# How a minibinder sits against a carboxypeptidase regulatory-like domain

The starting design is a helical minibinder of 66 residues that rests its second and third helices against the target, a carboxypeptidase regulatory-like domain-containing protein.

Target sequence: MMNRIARVFVLLALFAAAGNAGAETLVREFSGSRSLDTAAFEVRAPWLIDWRVNSDFPQAMGIAVALVDAGTGVHKGRVLKTKSPGNGVRLIDESGSFRFKVDAAVANWRLKVIQLTEEEAELYTPVGGEADS

Starting binder: QDFNFNPDNITDEDFDRFLDTYQLRPLIKSPADYERMRRQFQLFLQAGGTPEEFYQRQRDIYQNLQ

On the binder's helix 2, D33, R36 and M37 surround target V127, while R36 and Q40 make polar contacts with target E122. On helix 3, R57, I61 and Y62 follow the target from Y124 to V127, and D60 lies along its strand at N87, G88 and V89. All structures and changes in binding described here are predicted by computation, not measured.

## 1. Candidate F44H

Would binding suffer with F44H, which replaces a helix 2 phenylalanine that only grazes target L123?

No, binding is predicted to improve, and this candidate becomes the incumbent, the design that further changes build on. H44 also just grazes L123, while binder R57 gains contact with L123 and loses its hydrogen bond to target Y124. These contacts do not clearly explain the gain.

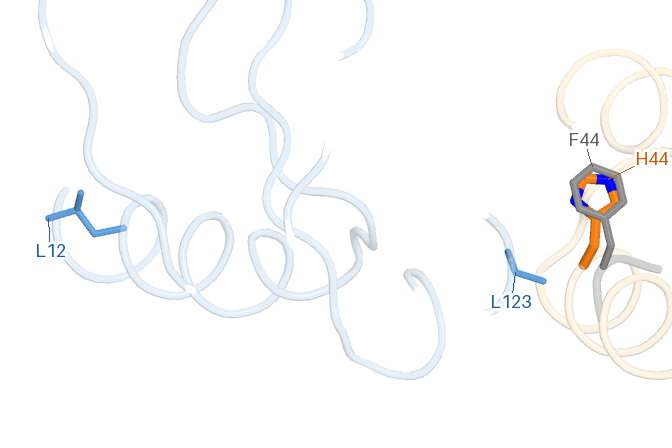
F44H near target L12 and L123, with the old side chain gray, the new one orange and target residues blue. Dashes in these pictures mark polar contacts in a single prediction; some don't hold up in repeat predictions, and the text doesn't count them.

## 2. Candidate R36L+Q40L+Y62S

Binder R36 forms a salt bridge with target E122, Q40 hydrogen-bonds to E122 and T125, and Y62 touches P126 and bonds to the V127 backbone. Does R36L+Q40L+Y62S at least match the incumbent?

No, its predicted binding falls far short. The binder sits differently, with L36 against target L14 and Y124, L40 against L123 and Y124, and S62 lacking a lasting partner. The lost polar bonds probably help set the original orientation.

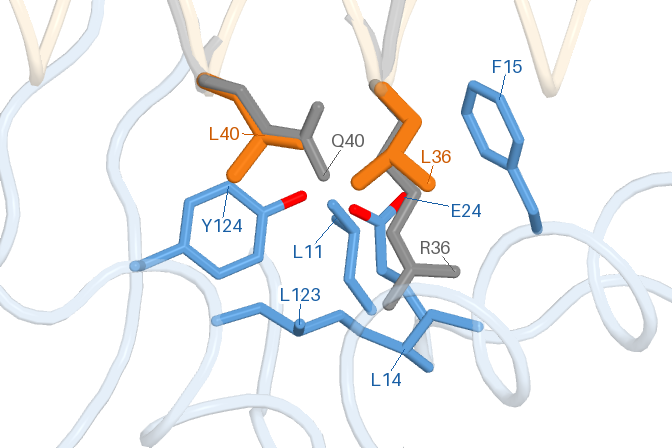
R36L and Q40L near target L14, L123 and Y124, with the old binder laid onto the new pose.

## 3. Candidate D33N+Q40V+N64I

Binder D33 touches target V127, Q40 bonds to E122 and T125, and N64, on helix 3, meets W51 and bonds to the V89 backbone. Does D33N+Q40V+N64I improve or worsen binding?

It greatly worsens predicted binding, leaving no reliable placement. Valine cannot make glutamine's side-chain hydrogen bonds, a plausible cause, though the three changes are not separated.

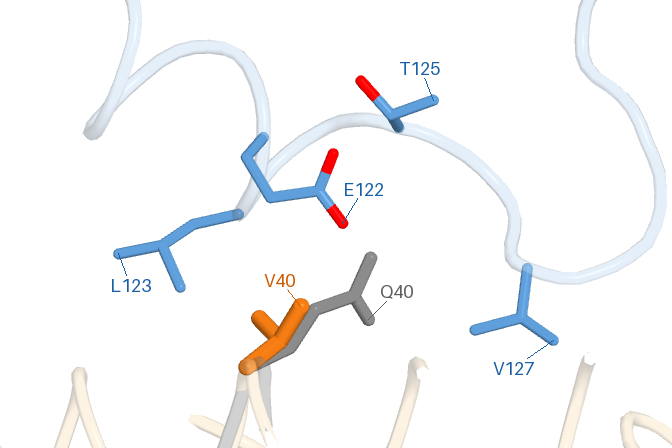
Q40V laid onto the earlier pose, near target E122 and T125.

## 4. Candidate D33I+R36K+L43N

On helix 2, D33 and R36 flank target V127, R36 pairs with E122, and L43 touches E119. Is D33I+R36K+L43N a gain, a loss or neutral?

It is a large predicted loss, and the binder's position becomes uncertain. Lysine keeps the charge but lacks arginine's broad hydrogen-bonding tip, which may matter, although either accompanying change could be responsible.

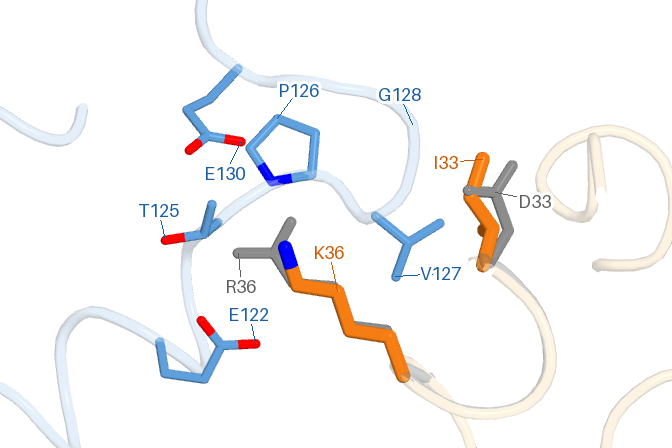
R36K and D33I laid onto the earlier pose, near target E122 and V127.

## 5. Candidate R57M

R57, on helix 3, leans against target L123 and Y124. After R57M, does the binder attach better?

No, it is predicted to attach far less well, with no dependable pose. Methionine might seem suited to these largely nonpolar neighbors, so the result suggests that arginine's charge or reach contributes something beyond packing.

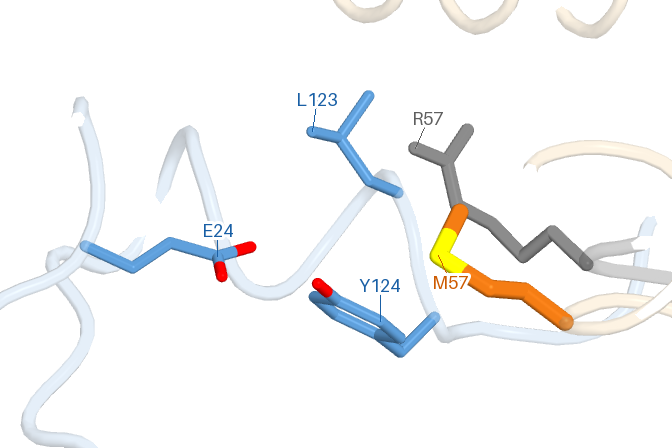
R57M beside target E24, L123 and Y124.

## 6. Candidate R36Y

Would binding suffer if R36Y replaced the helix 2 arginine that pairs with target E122 and rests against V127?

Yes, predicted binding suffers badly, and the binder cannot be placed with confidence. This single change shows that position 36 matters by itself. A rigid, uncharged ring probably cannot stand in for a flexible, positive side chain reaching toward glutamate.

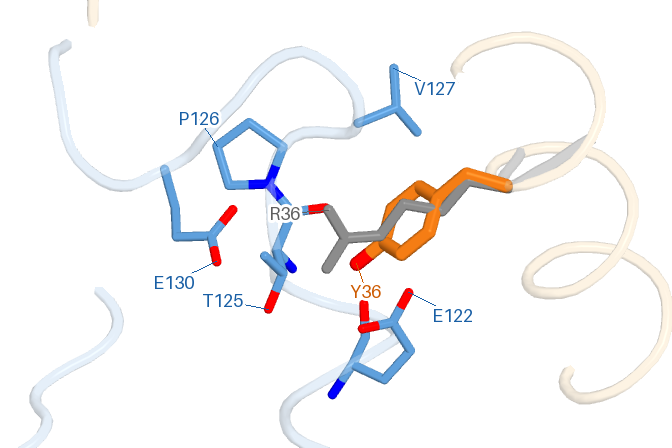
R36Y laid onto the earlier pose, near target E122, T125 and V127.

## 7. Candidate D20R+R57I

Binder D20, on helix 1, has no regular contact with the target, while R57 meets target L123 and Y124. Is D20R+R57I at least as good as the incumbent?

No, it is predicted to be far worse. The pose shifts, R20 remains off the interface, and I57 retains only Y124. Short, branched isoleucine may cover this patch poorly, though the charge reversal at 20 could also contribute.

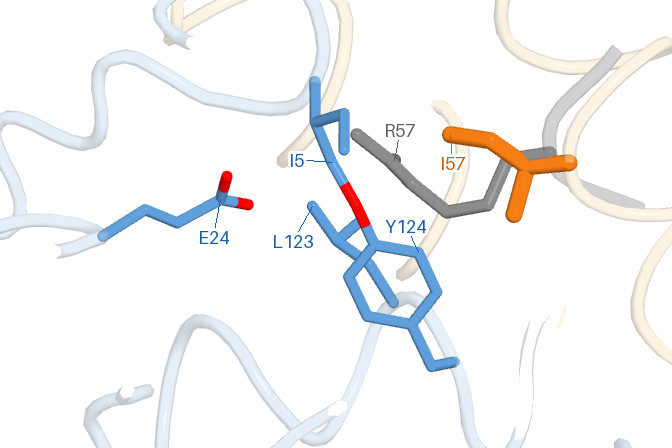
R57I near target I5, E24, L123 and Y124.

## 8. Candidate R57Y+L65R

On helix 3, R57 contacts target L123 and Y124, and L65 brushes P126. Does R57Y+L65R help or hurt binding?

It hurts predicted binding severely, and no trustworthy pose emerges. Losing R57 is again a reasonable suspect, but a new charge near the target's nonpolar proline may add to the cost.

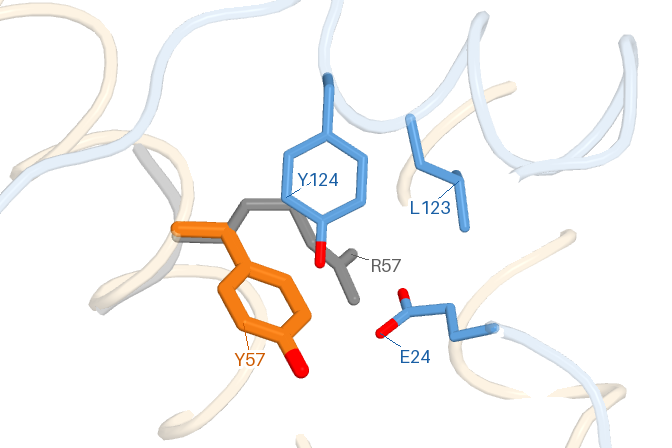
R57Y laid onto the earlier pose, near target E24, L123 and Y124.

## 9. Candidate R36Q+R57L+N64H

Binder R36 engages target E122 and V127, R57 meets L123 and Y124, and N64 contacts W51 and V89. Does R36Q+R57L+N64H count as gain, loss or neutral?

It counts as a large computed loss. In a shifted pose, Q36 bonds to the target backbone at T125, P126 and G128, L57 keeps both neighbors, and H64 bonds to target R90. However, the salt bridge disappears, as does Q40's hold on the E122 side chain. The new hydrogen bonds apparently cannot make up for what is lost.

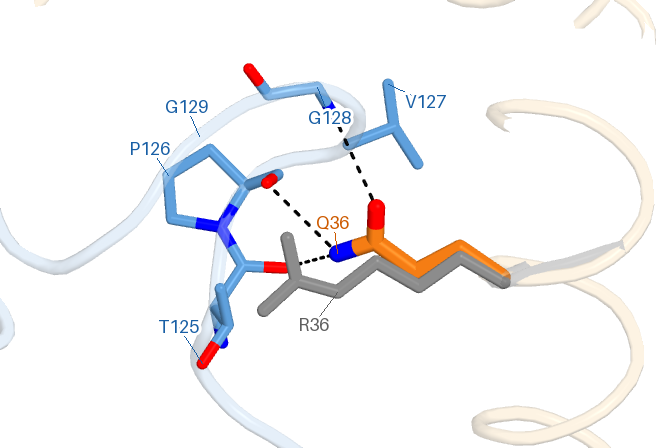
R36Q near target T125 through G129, with the old binder laid onto the new pose.

## 10. Candidate Q40R

Q40, on helix 2, hydrogen-bonds to the target's E122 side chain and the backbone of E122 and T125. Does Q40R make the binder attach better?

No, modelled attachment is far poorer, with no convincing placement. Arginine could attract glutamate, but it is longer than glutamine and its side chain only donates hydrogen bonds. This spot seems to need an amide that both donates and accepts.

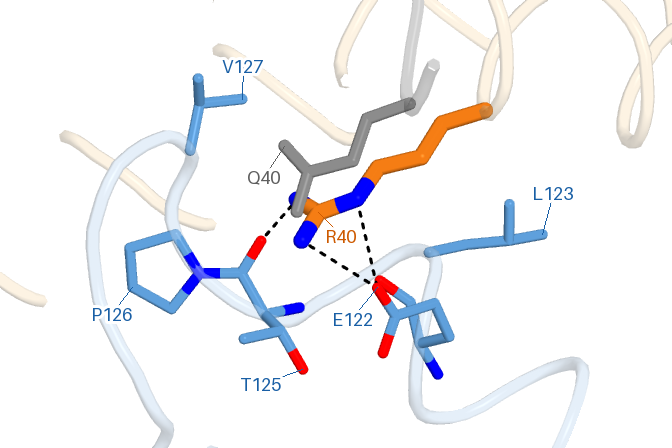
Q40R among target E122, L123 and T125.

## 11. Candidate D33N+I61R

Binder D33 lies against target V127, and I61, on helix 3, against Y124 and P126. Would D33N+I61R harm binding?

Yes, predicted binding drops sharply and the pose is unresolved. A charge against the tyrosine and proline rings probably disrupts hydrophobic packing, although D33N cannot be cleared of blame.

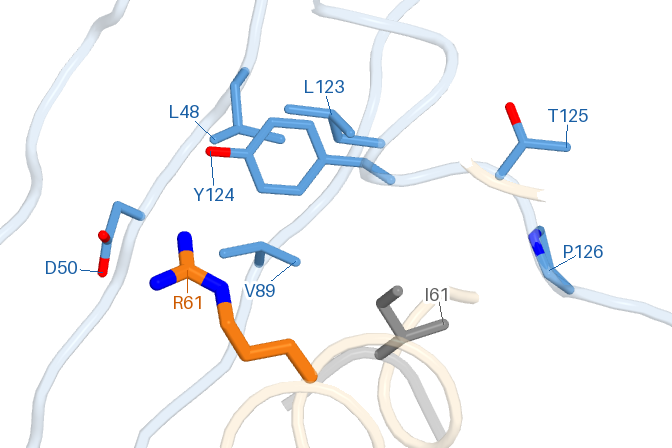
I61R near target V89, Y124 and P126.

## 12. Candidate R25A+Q46K+N64G

Binder R25, in a loop, and Q46, on helix 2, lack stable target contacts, while N64 touches target W51 and bonds to the V89 backbone. Does R25A+Q46K+N64G measure up to the incumbent?

Yes, it surpasses it in predicted binding, and all three changes carry forward. A25 and K46 stay off the interface, and G64 skims target W51, V79, G88, V89 and R90. Removing the side chain may ease crowding against the strands, but no change is isolated here.

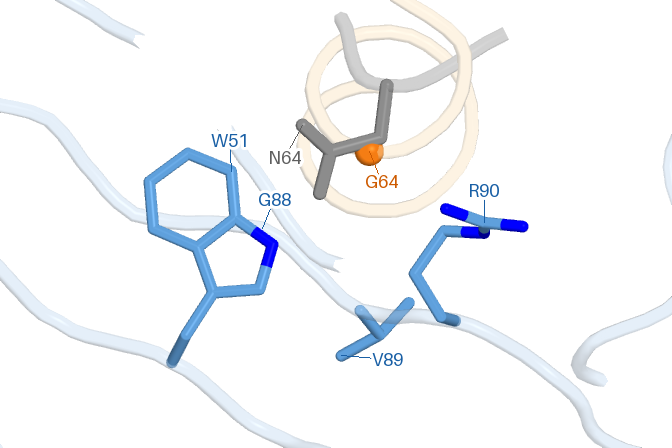
N64G beside target W51, G88, V89 and R90.

## 13. Candidate D60L

D60, on helix 3, hydrogen-bonds to target N87, lies over G88 and V89, and pairs its backbone with that of V89. Does D60L strengthen or weaken binding?

Neither: the prediction looks neutral, so the incumbent stays. L60 keeps the backbone bond and trades the N87 hydrogen bond for packing, while binder Q63 loses touch with target W51. The backbone pairing may matter more here than the side chain.

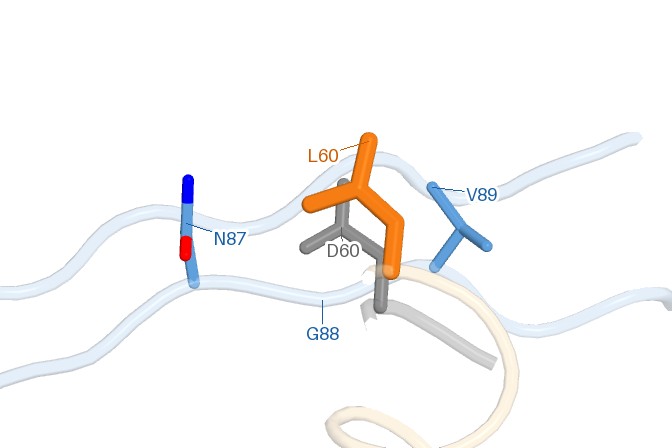
D60L along target N87, G88 and V89.

## 14. Candidate D60L+Q63N

Binder D60 lies along target N87 to V89, and Q63, a helical turn away, touches W51, N87 and G88. Is D60L+Q63N a gain, a loss or neutral?

It is a predicted gain and becomes the incumbent. L60 sits as in the previous candidate, N63 hydrogen-bonds to the target's N87 backbone, and binder I61 loses contact with V89. Since D60L alone is neutral, Q63N appears to make the difference, at least alongside L60. Its shorter amide may line up better with the strand.

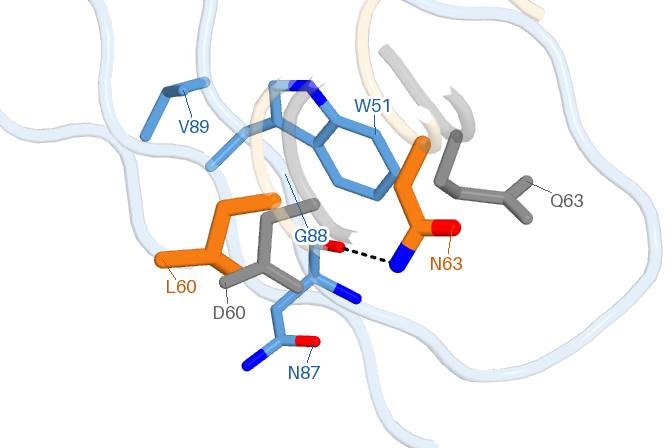
D60L and Q63N beside target W51, N87, G88 and V89.

## 15. Candidate L27Y+A47M

Binder L27, in a loop, lightly touches target V127 and G128, while A47, on helix 2, has no consistent partner. After L27Y+A47M, does the binder hold on better?

No, it is expected to hold about as before, and neither change is kept. Y27 only brushes V127, while M47, L43 and H44 gain contact with target L123, and L43 also with E122. The extra packing brings no evident benefit, which the contacts do not explain.

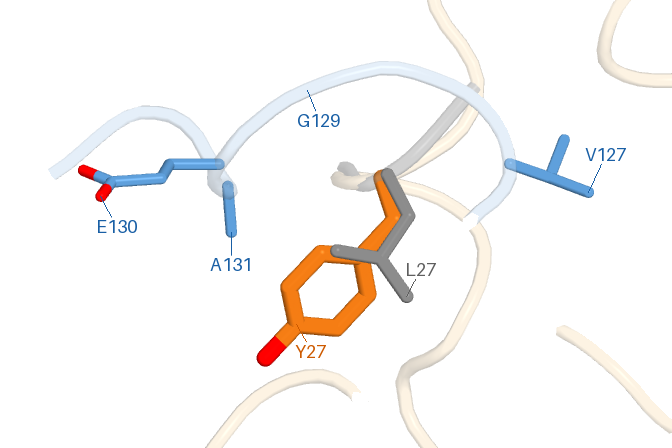
L27Y near target V127, G129, E130 and A131.

## 16. Candidate R36G

Binder R36 now rests against target T125 and V127 while pairing with E122. Would binding suffer with R36G?

Yes, predicted binding suffers greatly. G36 makes no lasting contact, and binder Q40 loses its grip on the E122 side chain. Binder R39 forms a substitute salt bridge with E122 without rescuing the design, suggesting that R36 supplies packing and positioning as well as charge. Glycine may also loosen the helix.

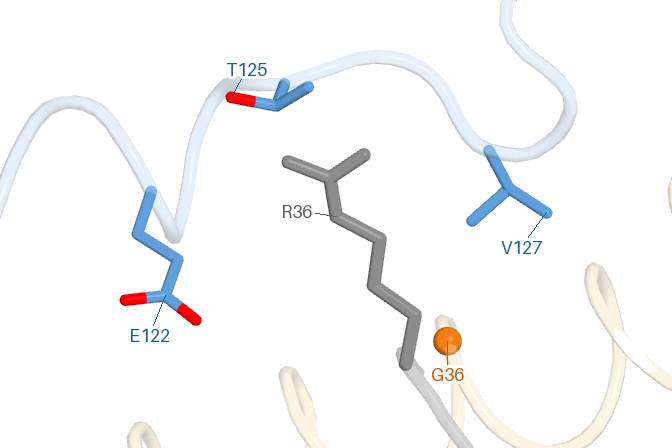
R36G beside target E122, T125 and V127.

## 17. Candidate L60E+G64S

Binder L60 covers target N87 to V89, and G64 skims the strands around W51 and R90. Does L60E+G64S do at least as well as the incumbent?

No, predicted binding is worse, and the incumbent stands. E60 bonds to target N87 and keeps the backbone pairing, while S64 bonds to W51 and the V89 backbone and touches R90. These bonds may not repay the cost of stripping water from polar groups, or serine may crowd the strands.

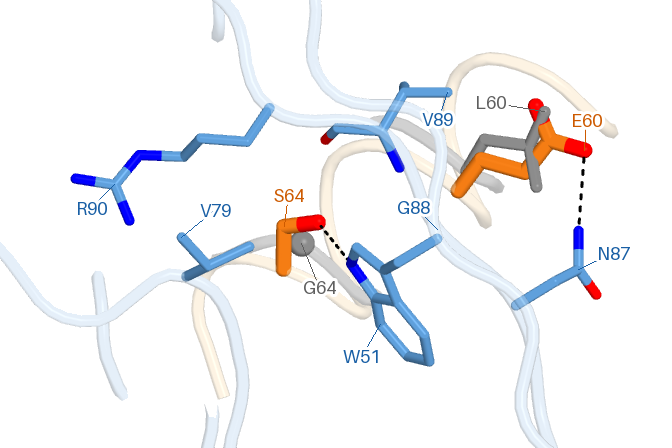
L60E and G64S near target W51, N87, V89 and R90.

## What does this target want from a binder?

The best design is candidate 14, which carries R25A+F44H+Q46K+D60L+Q63N+N64G. It has a confidently modelled interface and is predicted to bind far better than the start.

Final binder: QDFNFNPDNITDEDFDRFLDTYQLAPLIKSPADYERMRRQFQLHLKAGGTPEEFYQRQRLIYNGLQ

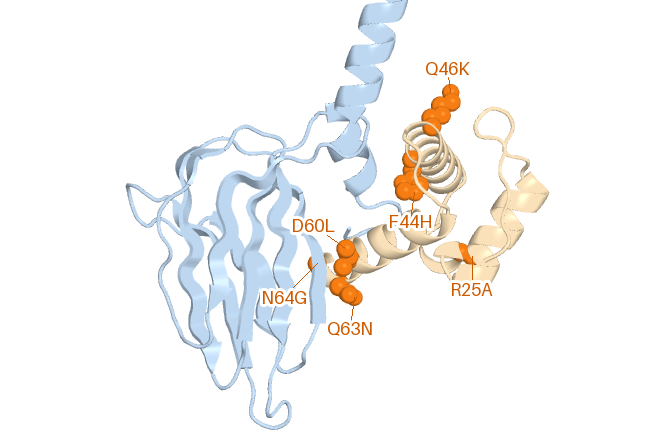
The final complex, with the target pale blue, the binder pale orange and side chains that differ from the start as orange spheres.

The predictions favor arginine at binder position 36 and glutamine at 40 to hold target E122 and the nearby backbone, plus arginine at 57 against target L123 and Y124. Every candidate that replaces one of these fares far worse. The favored design also keeps hydrophobic I61 against target Y124 and P126, and D33 and M37 around V127, though none is tested alone.

Along the target's strand, the predictions favor backbone pairing with V89 from position 60, where aspartate or leucine serves, and compact residues nearby: asparagine at 63 and, less certainly, glycine at 64. On helix 2, histidine is preferred to phenylalanine at 44.

They discourage swapping the polar anchors for hydrophobic residues, adding charge at 40 or probably 61, and assuming that extra hydrogen bonds or packing will make up for a disturbed hold on E122.